Engineer: The target is a DUF3168 domain-containing protein from Pullulanibacillus, possibly just one domain of it: MSAIVDAFNLVSSEDNPLGFNPDYVFNYFIPDKMPDGTPKEQVSVLVLLTDIQNIPGDYSSNVSHSVEGKVQIQIWYEFTDTSDYETLLRKYMEANGFYMYNSYTDKDPDIEKLYLTAKFNKNTFD

The starting antibody Fv, numbered sequentially along each chain, is: VH: EVQLVESGGGLVQPGGSLRLSCAASGYTSSYAAFNWVRQAPGKGLEWVGWIRTRSGKTTYAADFKRRFTFSLDTSKSTAYLQMNSLRAEDTAVYYCAKNPNKTASPPHMMAVWGQGTLVTVSS VL: DIQMTQSPSSLSASVGDRVTITCSASQDTYELLNWYQQKPGKAPKVLIYFADILESGVPSRFSGSGSGTDFTLTISSLQPEDFATYYCQQFYGFPFTFGQGTKVEIK

The two are predicted to dock like this:
Amino acid sequence: MSAIVDAFNLVSSEDNPLGFNPDYVFNYFIPDKMPDGTPKEQVSVLVLLTDIQNIPGDYSSNVSHSVEGKVQIQIWYEFTDTSDYETLLRKYMEANGFYMYNSYTDKDPDIEKLYLTAKFNKNTFD
Amino acid sequence: EVQLVESGGGLVQPGGSLRLSCAASGYTSSYAAFNWVRQAPGKGLEWVGWIRTRSGKTTYAADFKRRFTFSLDTSKSTAYLQMNSLRAEDTAVYYCAKNPNKTASPPHMMAVWGQGTLVTVSS
Amino acid sequence: DIQMTQSPSSLSASVGDRVTITCSASQDTYELLNWYQQKPGKAPKVLIYFADILESGVPSRFSGSGSGTDFTLTISSLQPEDFATYYCQQFYGFPFTFGQGTKVEIK
């Protein structure tokens, strides 16, 4: 199963210890409105997963072999939210075979939110 | 601020039944978890299980699955614990506990606790 | 089930002492562990979640450490209000399980 599918299932699980709303967790793109009709700009915590595949040649080789996958997880949250999403996400994902190799938090240029970008390798057995 | 209040405890004979209530006041996220934890007199804490507010999904510690049932009335922000076929070893203070009332709230983190309700099972 | 074993079962210490409580898991729990304080006649109160993250409003003299199977709760300078029983609780796997507790008595 691909890394992004596994990561999505972990993060969108109702039992995830981060407490994300599954209706606000998306793969590849964020729709303008959530399943409950809420505009995306009004969502307090919004999660996006993207596939960080290698360059096109490596992408084809990596996809065909699937030994190691890379996934990016981004979390948009309110300036007033003091949660340490980087630490929480890292501890949860590492317990599930993904480990963080890069992360940063920035202010979104278009909306009044912070966002964490975290990049993971899927840990696979030899 | 969220507060939890348990009720429904009391004295019951072995083999009897009792329904406990856990009423939440204040905001409750639709992605919360109501945990039930018990503590026998002079003993430690024991997780009984939980119910998730969105799906109604329940998870029980194995010893309770056959005799205890969780339910939820979302319109009243109240969780219930139905206990059947009670035994003397079920004598305990029963707590309900939930995760923080925050947007992204760890459901596994029991940050809000009620005062507990005592269940005594004796003949 | 994942068994959590605390040590010691009880201890006595003086105000200002450094107190260390350990918790051992029967299998790897990574960092998915919480610590609770319970005073007599009261409900438990969460102190630390994810092994080492201090809950808001909890005094900084409390700290947690460890991962995998071995965890430690430390009180750097014991205060009179720290008289309580302390529990660890894993949340890596169902059922969630608590340690049997460590009772801390102030001399």
């Amino acid at each position: 199963m691909s890394a992004i599918v596994d990561a999505f299932n972990l993060v969108s699980s109702e039992d995830n210890p981060l407490g994300f709303n599954p209706d606000y967790v998306f793969n590849y793109f964020i729709p303008d409105k959530m399943p409950d009709g809420t505009p995306k700009e009004q969502v307090s915590v919004l999660v996006l997963l993207t596939d960080i595949q290698n360059i096109p040649g490596d992408y084809s080789s990596n996809v065909s072999h699937s030994v190691e996958g890379k996934v990016q997880i981004q979390i948009w949250y309110e300036f007033t939210d003091t949660s340490d999403y980087e630490t929480l996400l890292r501890k949860y994902m590492e317990a599930n075979g993904f480990y963080m190799y890069n992360s940063y938090t920035d202010k979104d240029p278009d909306i009044e939110k912070l966002y964490l970008t975290a990049k993971f390798n899927k840990n696979t057995f030899d | 601020e969220v507060q939890l209040v348990e009720s429904g405890g009391g004295l019951v004979q072995p083999g009897g039944s009792l329904r406990l209530s856990c009423a939440a006041s204040g905001y409750t996220s639709s992605y919360a978890a109501f945990n039930w934890v018990r503590q026998a007199p002079g003993k430690g804490l024991e997780w009984v299980g939980w119910i998730r507010t969105r799906s109604g999904k329940t998870t029980y510690a194995a010893d309770f699955k056959r005799r205890f049932t969780f339910s939820l009335d979302t319109s009243k922000s109240t969780a219930y614990l139905q206990m059947n076929s009670l035994r003397a070893e079920d004598t305990a203070v029963y707590y309900c506990a939930k995760n923080p009332n925050k947007t992204a709230s760890p459901p596994h983190m029991m940050a809000v606790w009620g005062q507990g309700t005592l269940v005594t099972v004796s003949s | 089930d994942i068994q959590m074993t605390q040590s010691p079962s009880s201890l006595s210490a003086s105000v200002g002492d450094r107190v260390t409580i350990t918790c051992s898991a029967s299998q790897d729990t990574y960092e998915l562990l919480n610590w609770y304080q319970q005073k007599p006649g009261k409900a438990p109160k969460v102190l630390i979640y994810f092994a080492d993250i201090l809950e808001s409003g909890v005094p900084s003299r409390f700290s947690g450490s460890g991962s995998g199977t071995d965890f430690t709760l430390t009180i750097s300078s014991l205060q009179p209000e720290d008289f309580a029983t302390y529990y660890c609780q894993q949340f890596y796997g169902f059922p969630f399980t608590f340690g049997q507790g460590t009772k801390v008595e102030i001399k």

Analyst: All structures here are computed models, and every effect on binding is a prediction, not a measurement.

Engineer: What does VL Phe50Ile do in CDR-L2?

Analyst: Phe50 lies against the target's Pro17, Leu88 and Lys91, and its backbone hydrogen-bonds to Lys91. Predicted affinity falls sharply. Isoleucine keeps only nonpolar contact with Lys91, probably lacking the ring's reach across loop and helix.

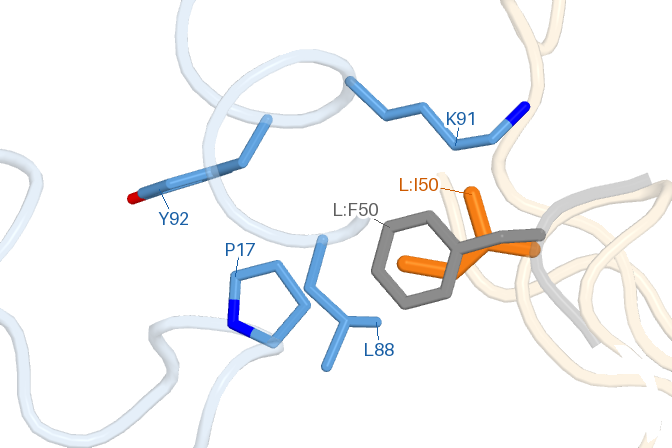
VL Phe50Ile beside Pro17, Leu88, Lys91 and Tyr92, with the old side chain gray, the new one orange and target residues blue. Here and below, any dashes link polar atoms that lie close in one sampled model; only those that persist from model to model count as bonds in the text.

Engineer: Back on the starting design, what about VH Ser55Arg in CDR-H2?

Analyst: Ser55 hydrogen-bonds to the target's Glu14 through both backbone and side chain. Predicted affinity hardly moves. Arginine only grazes Glu14, forming no salt bridge, while VH Tyr31 changes partners, perhaps compensating. The replacement is dropped.

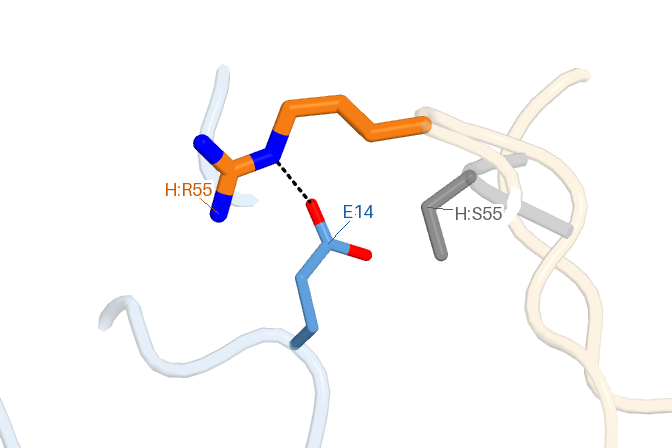
VH Ser55Arg beside the target's Glu14.

Engineer: And VL Phe96Leu in CDR-L3?

Analyst: Phe96 has no lasting contact with the target. The variant is a better predicted binder and becomes the working design. Leucine makes no consistent contact either, but VL Glu31 gains a salt bridge to the target's Arg90. Any benefit is presumably indirect.

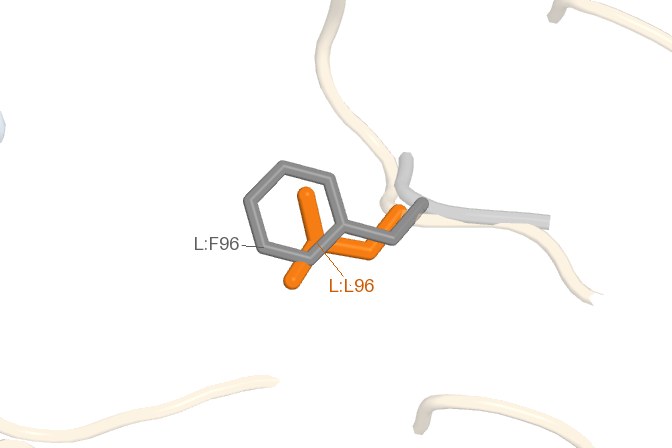
VL Phe96Leu, with no target residue close enough to draw.

Engineer: What if VH Tyr31Arg, Ala104Tyr and His108Phe come together with VL Glu31Ser?

Analyst: Tyr31 in CDR-H1 touches the target's Pro22. In CDR-H3, Ala104 meets Val45 and Tyr85, and His108 meets Pro17. Glu31 in CDR-L1 pairs with Arg90 and Lys91. The combination is predicted to destabilize the complex severely and is discarded. Arg31 and Tyr104 hydrogen-bond to the target backbone at Gly19 and Leu18, and Phe108 stays on Pro17, but Ser31 cannot form salt bridges. Losing those may matter, though no replacement is isolated.

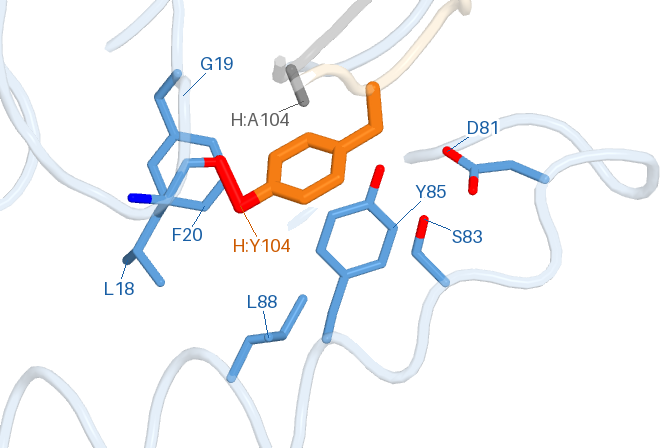
VH Ala104Tyr among target residues including Leu18, Tyr85 and Leu88.

Engineer: How does VH Pro106Leu in CDR-H3 fare?

Analyst: Pro106 only brushes the target's Pro17, Leu18 and Gly19. Predicted affinity stays level, so proline remains. Leucine skims Pro17, Leu18 and Leu88, apparently burying little extra surface.

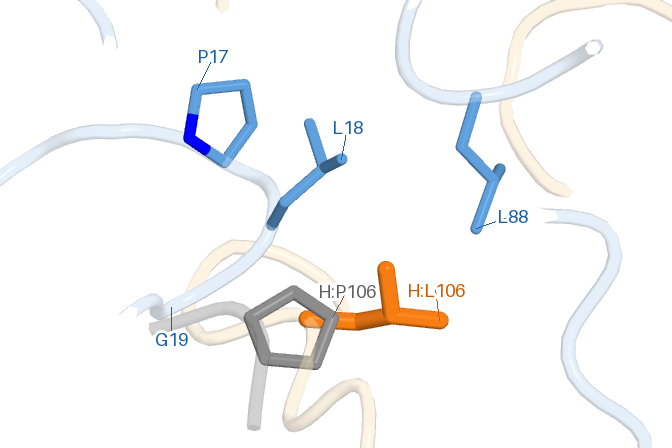
VH Pro106Leu near the target's Pro17, Leu18, Gly19 and Leu88.

Engineer: What about VH Thr103Pro, in the same loop?

Analyst: Thr103 rests on the target's Ser44 and Val45. Predicted affinity rises, and the working design takes the proline. It keeps only Ser44. Elsewhere, VH Arg54 gains a salt bridge to Glu14 and VL Phe94 reaches Asp15, while the Arg90 bridge goes. Proline restricts the backbone, so it may hold CDR-H3 in a favorable shape.

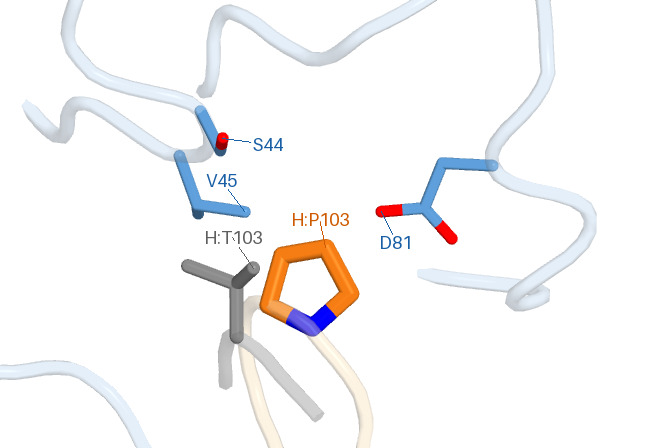
VH Thr103Pro near the target's Ser44, Val45 and Asp81.

Engineer: With Pro103 in place, what does VH Pro106Leu do?

Analyst: Pro106 still just grazes target residues 17 to 19. The variant is neither a better nor a poorer predicted binder and is set aside. Leucine now settles against Leu18, but gains along CDR-H3 may be offset by losses, including VH Trp50's contact with Asp15.

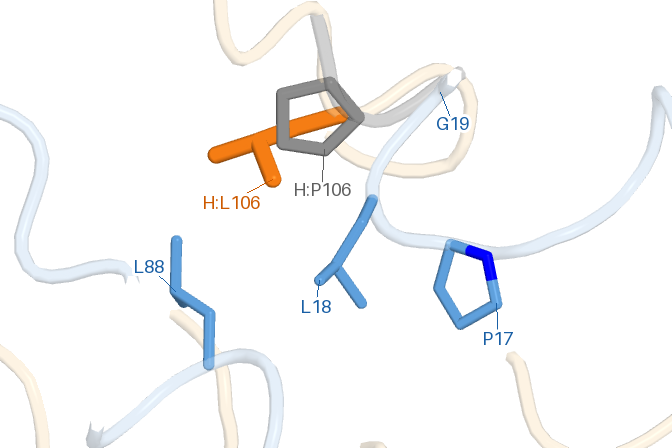
VH Pro106Leu in the Pro103 design, near the target's Pro17, Leu18, Gly19 and Leu88.

Engineer: And VH Ala104Leu?

Analyst: Ala104 nestles against the target's Phe20, Val45 and Tyr85. This is a poorer predicted binder, so alanine stays. Leucine reaches Leu18 and Gly19 and keeps Phe20 and Tyr85, but loses Val45. The extra bulk may fit awkwardly in the loop as it stands.

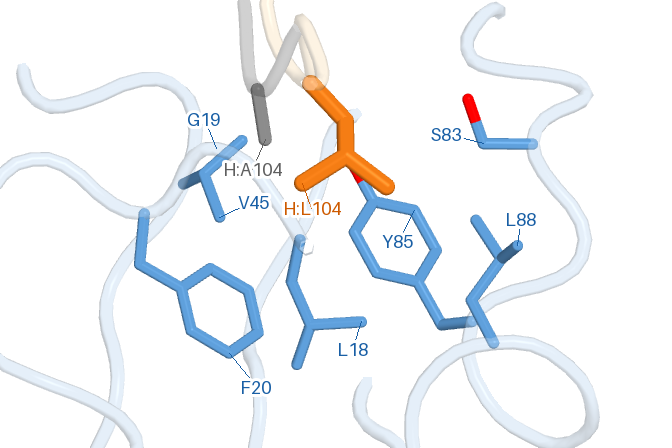
VH Ala104Leu among target residues including Leu18, Phe20, Val45 and Tyr85.

Engineer: What happens next door with VH Ser105Leu?

Analyst: Ser105 lightly touches the target's Leu18 and Gly19. Predicted affinity falls steeply, and the variant is dropped. Leucine gains no firm contact, and VH Tyr31 loses its hold on Glu14, Gly19 and Phe20. A large side chain here may disturb how the target loop sits.

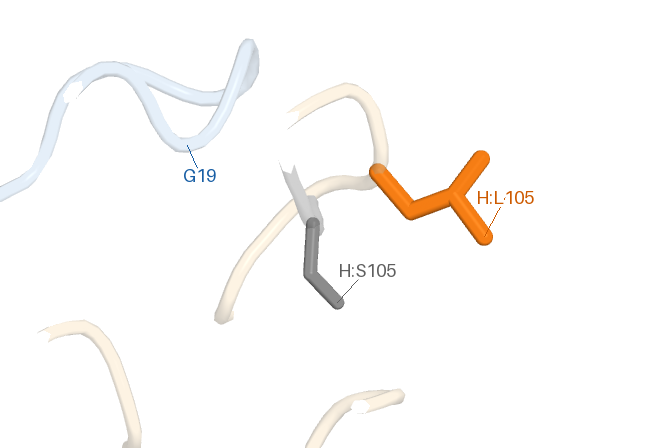
VH Ser105Leu beside the target's Gly19.

Engineer: What about VL Tyr30Gly in CDR-L1?

Analyst: Tyr30 leans on the target's helical Ala95. Predicted affinity is essentially unchanged, and tyrosine is retained. Glycine scarcely reaches Ala95, but VL Leu32 picks up Tyr92 and Ala95, possibly covering for the missing ring.

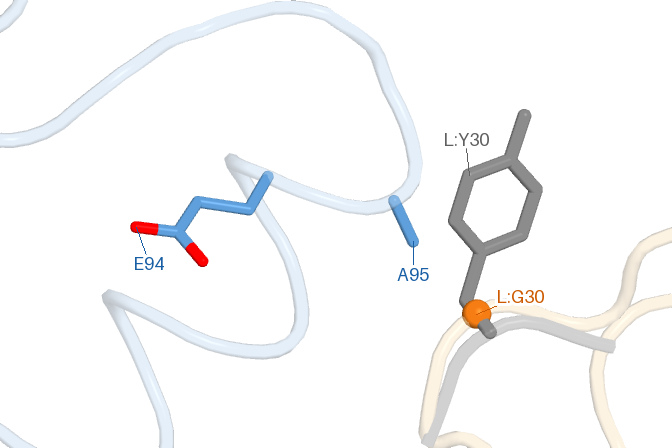
VL Tyr30Gly near the target's Glu94 and Ala95.

Engineer: And VH Ser55Thr?

Analyst: Ser55 hydrogen-bonds to the target's Glu14. The complex is predicted to be about as stable, so serine stays. Threonine rests against Glu14 without that bond, suggesting, as arginine did, that the bond is dispensable.

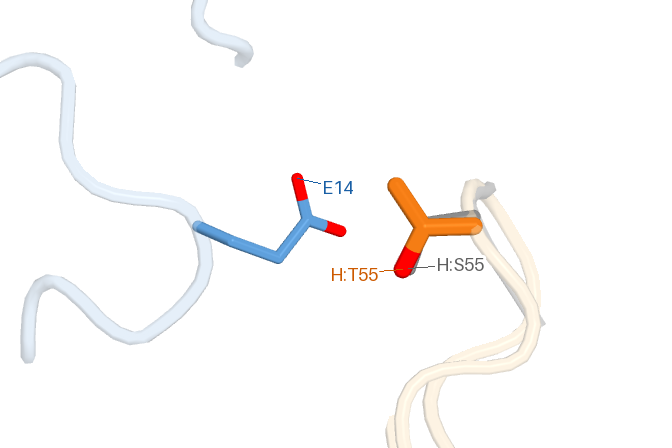
VH Ser55Thr beside the target's Glu14.

Engineer: Suppose VH takes Arg54Val, Pro103His, Ser105Tyr and Pro107Gln at once?

Analyst: Arg54 in CDR-H2 forms salt bridges with the target's Glu14 and Asp23 and touches Pro22. In CDR-H3, Pro103 meets Ser44, Ser105 brushes Leu18 and Gly19, and Pro107 lies on Asn16 and Pro17. The result is a far poorer predicted binder and is not kept. His103 and Gln107 add hydrogen bonds to the target backbone, but Val54 loses contact and Tyr105 only skims the loop. Lost salt bridges, added flexibility and bulk at 105 could each contribute.

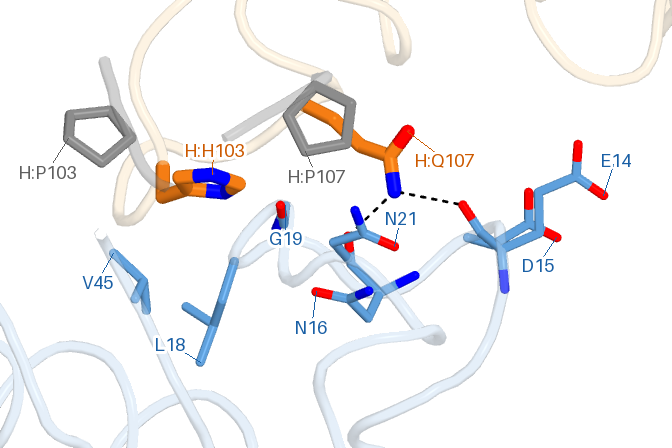
VH Pro107Gln and Pro103His near target residues including Glu14, Asn16, Gly19 and Val45.

Engineer: What does VL Ile53Pro do in CDR-L2?

Analyst: Ile53 sits against the target's helical Thr87 and Leu88. Predicted affinity holds steady, and isoleucine remains. Proline makes only glancing contact with those two and Lys91, so close packing here seems optional.

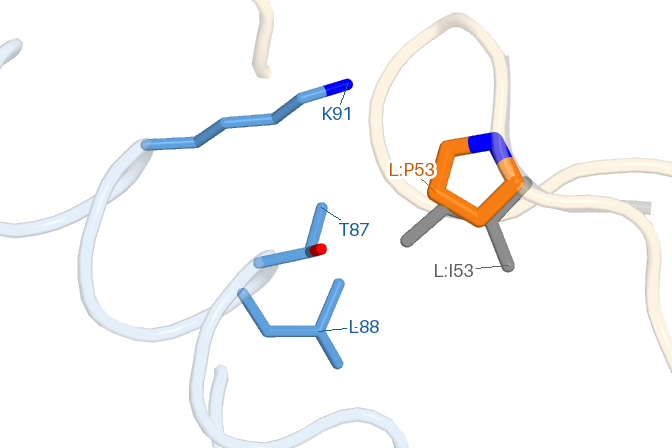
VL Ile53Pro near the target's Thr87, Leu88 and Lys91.

Engineer: How about VH Arg52Asn, Ala104Leu, Pro106Leu and Met109Leu together?

Analyst: Arg52 in CDR-H2 forms a salt bridge with the target's Asp15 and hydrogen-bonds to the Glu14 backbone. Ala104 touches Phe20, Val45 and Tyr85, Pro106 grazes residues 17 to 19, and Met109 in CDR-H3 makes no regular contact. The set is predicted to stabilize the complex and becomes the working design. Asn52 hydrogen-bonds to Glu14, and Leu109 stays clear of the target. Leu104 contacts Leu18, Phe20, Ser83 and Tyr85, while Leu106 contacts Leu18 and Leu88 and forms a backbone hydrogen bond with Leu18. Neither of those two helped alone, so they may cover this hydrophobic patch cooperatively, or the other replacements may be responsible.

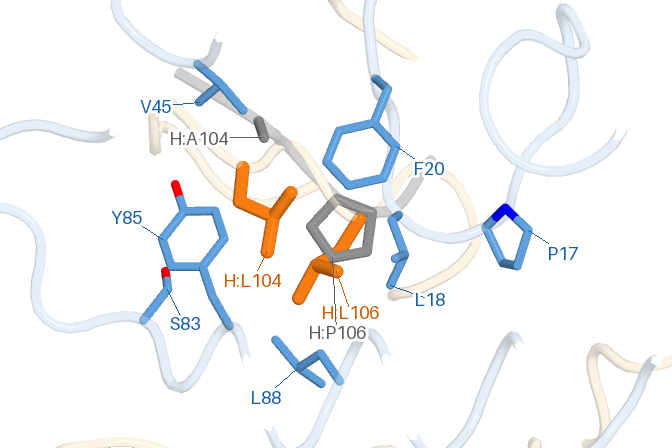
VH Ala104Leu and Pro106Leu among target residues including Leu18, Phe20, Tyr85 and Leu88.

Engineer: What about VH Arg54Tyr, Ser55Ala and Leu106His with VL Tyr30Phe?

Analyst: Arg54 now lies along the target's Asn21 and Pro22, Ser55 hydrogen-bonds to Glu14, Leu106 holds Leu18 and Leu88, and Tyr30 touches Ala95. Predicted affinity falls, leaving the working design as it is. Tyr54 hydrogen-bonds to Asp23, Ala55 only brushes Glu14, and Phe30 keeps Ala95. His106 shifts to Pro17, giving up both target leucines. That lost hydrophobic contact is a plausible cause, though not an isolated one.

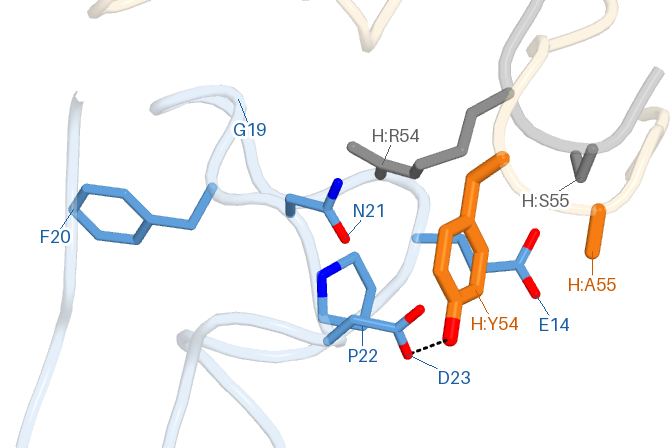
VH Arg54Tyr and Ser55Ala near target residues including Glu14, Pro22 and Asp23.

Engineer: And VL Tyr30Phe alone?

Analyst: Tyr30 rests on the target's Ala95. Predicted affinity is much the same, and tyrosine stays. Phenylalanine keeps the contact, so the hydroxyl seems unimportant and the previous loss probably arose in VH.

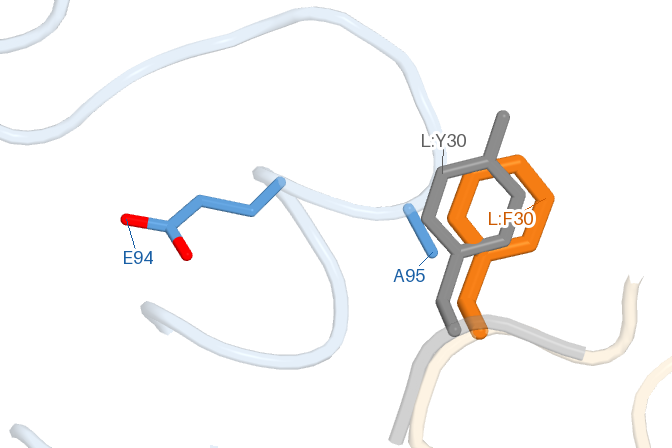
VL Tyr30Phe near the target's Glu94 and Ala95.

Engineer: Which design is best overall?

Analyst: The one carrying VL Phe96Leu and VH Arg52Asn, Thr103Pro, Ala104Leu, Pro106Leu and Met109Leu. It is a far better predicted binder than the start, with a confidently modelled interface: VH: EVQLVESGGGLVQPGGSLRLSCAASGYTSSYAAFNWVRQAPGKGLEWVGWINTRSGKTTYAADFKRRFTFSLDTSKSTAYLQMNSLRAEDTAVYYCAKNPNKPLSLPHLMAVWGQGTLVTVSS VL: DIQMTQSPSSLSASVGDRVTITCSASQDTYELLNWYQQKPGKAPKVLIYFADILESGVPSRFSGSGSGTDFTLTISSLQPEDFATYYCQQFYGFPLTFGQGTKVEIK

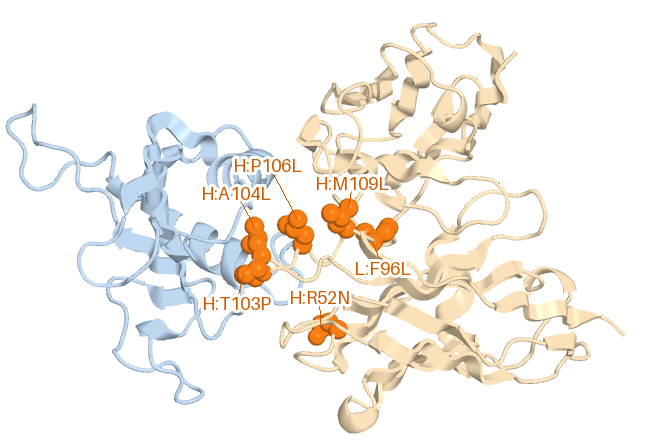
The final complex, target pale blue and binder pale orange, with side chains that differ from the start as orange spheres.

Engineer: So what does this target want from a binder?

Analyst: The predictions favor hydrophobic cover where the target's Pro17 to Phe20 loop meets the helix bearing Tyr85, Leu88 and Lys91. That means an aromatic ring at VL 50, proline at VH 103, a small serine at VH 105, and leucines at VH 104 and 106 when accompanied by Asn52 and Leu109. Leucine is also favored at VL 96, away from the target.

Around that core, the best model pairs the target's Lys91 with acidic VL Glu31 and Asp52, Asp15 with basic VH Lys57, and Glu14 with polar VH Asn52 and Ser55. VH 55, VL 30 and VL 53 tolerate the single replacements tried.

The predictions argue against isoleucine at VL 50, bulk at VH 105, and leucine at VH 104 on its own. Less certainly, since the evidence comes from combinations, they discourage removing the charge at VL 31 or VH 54, or putting histidine at VH 106.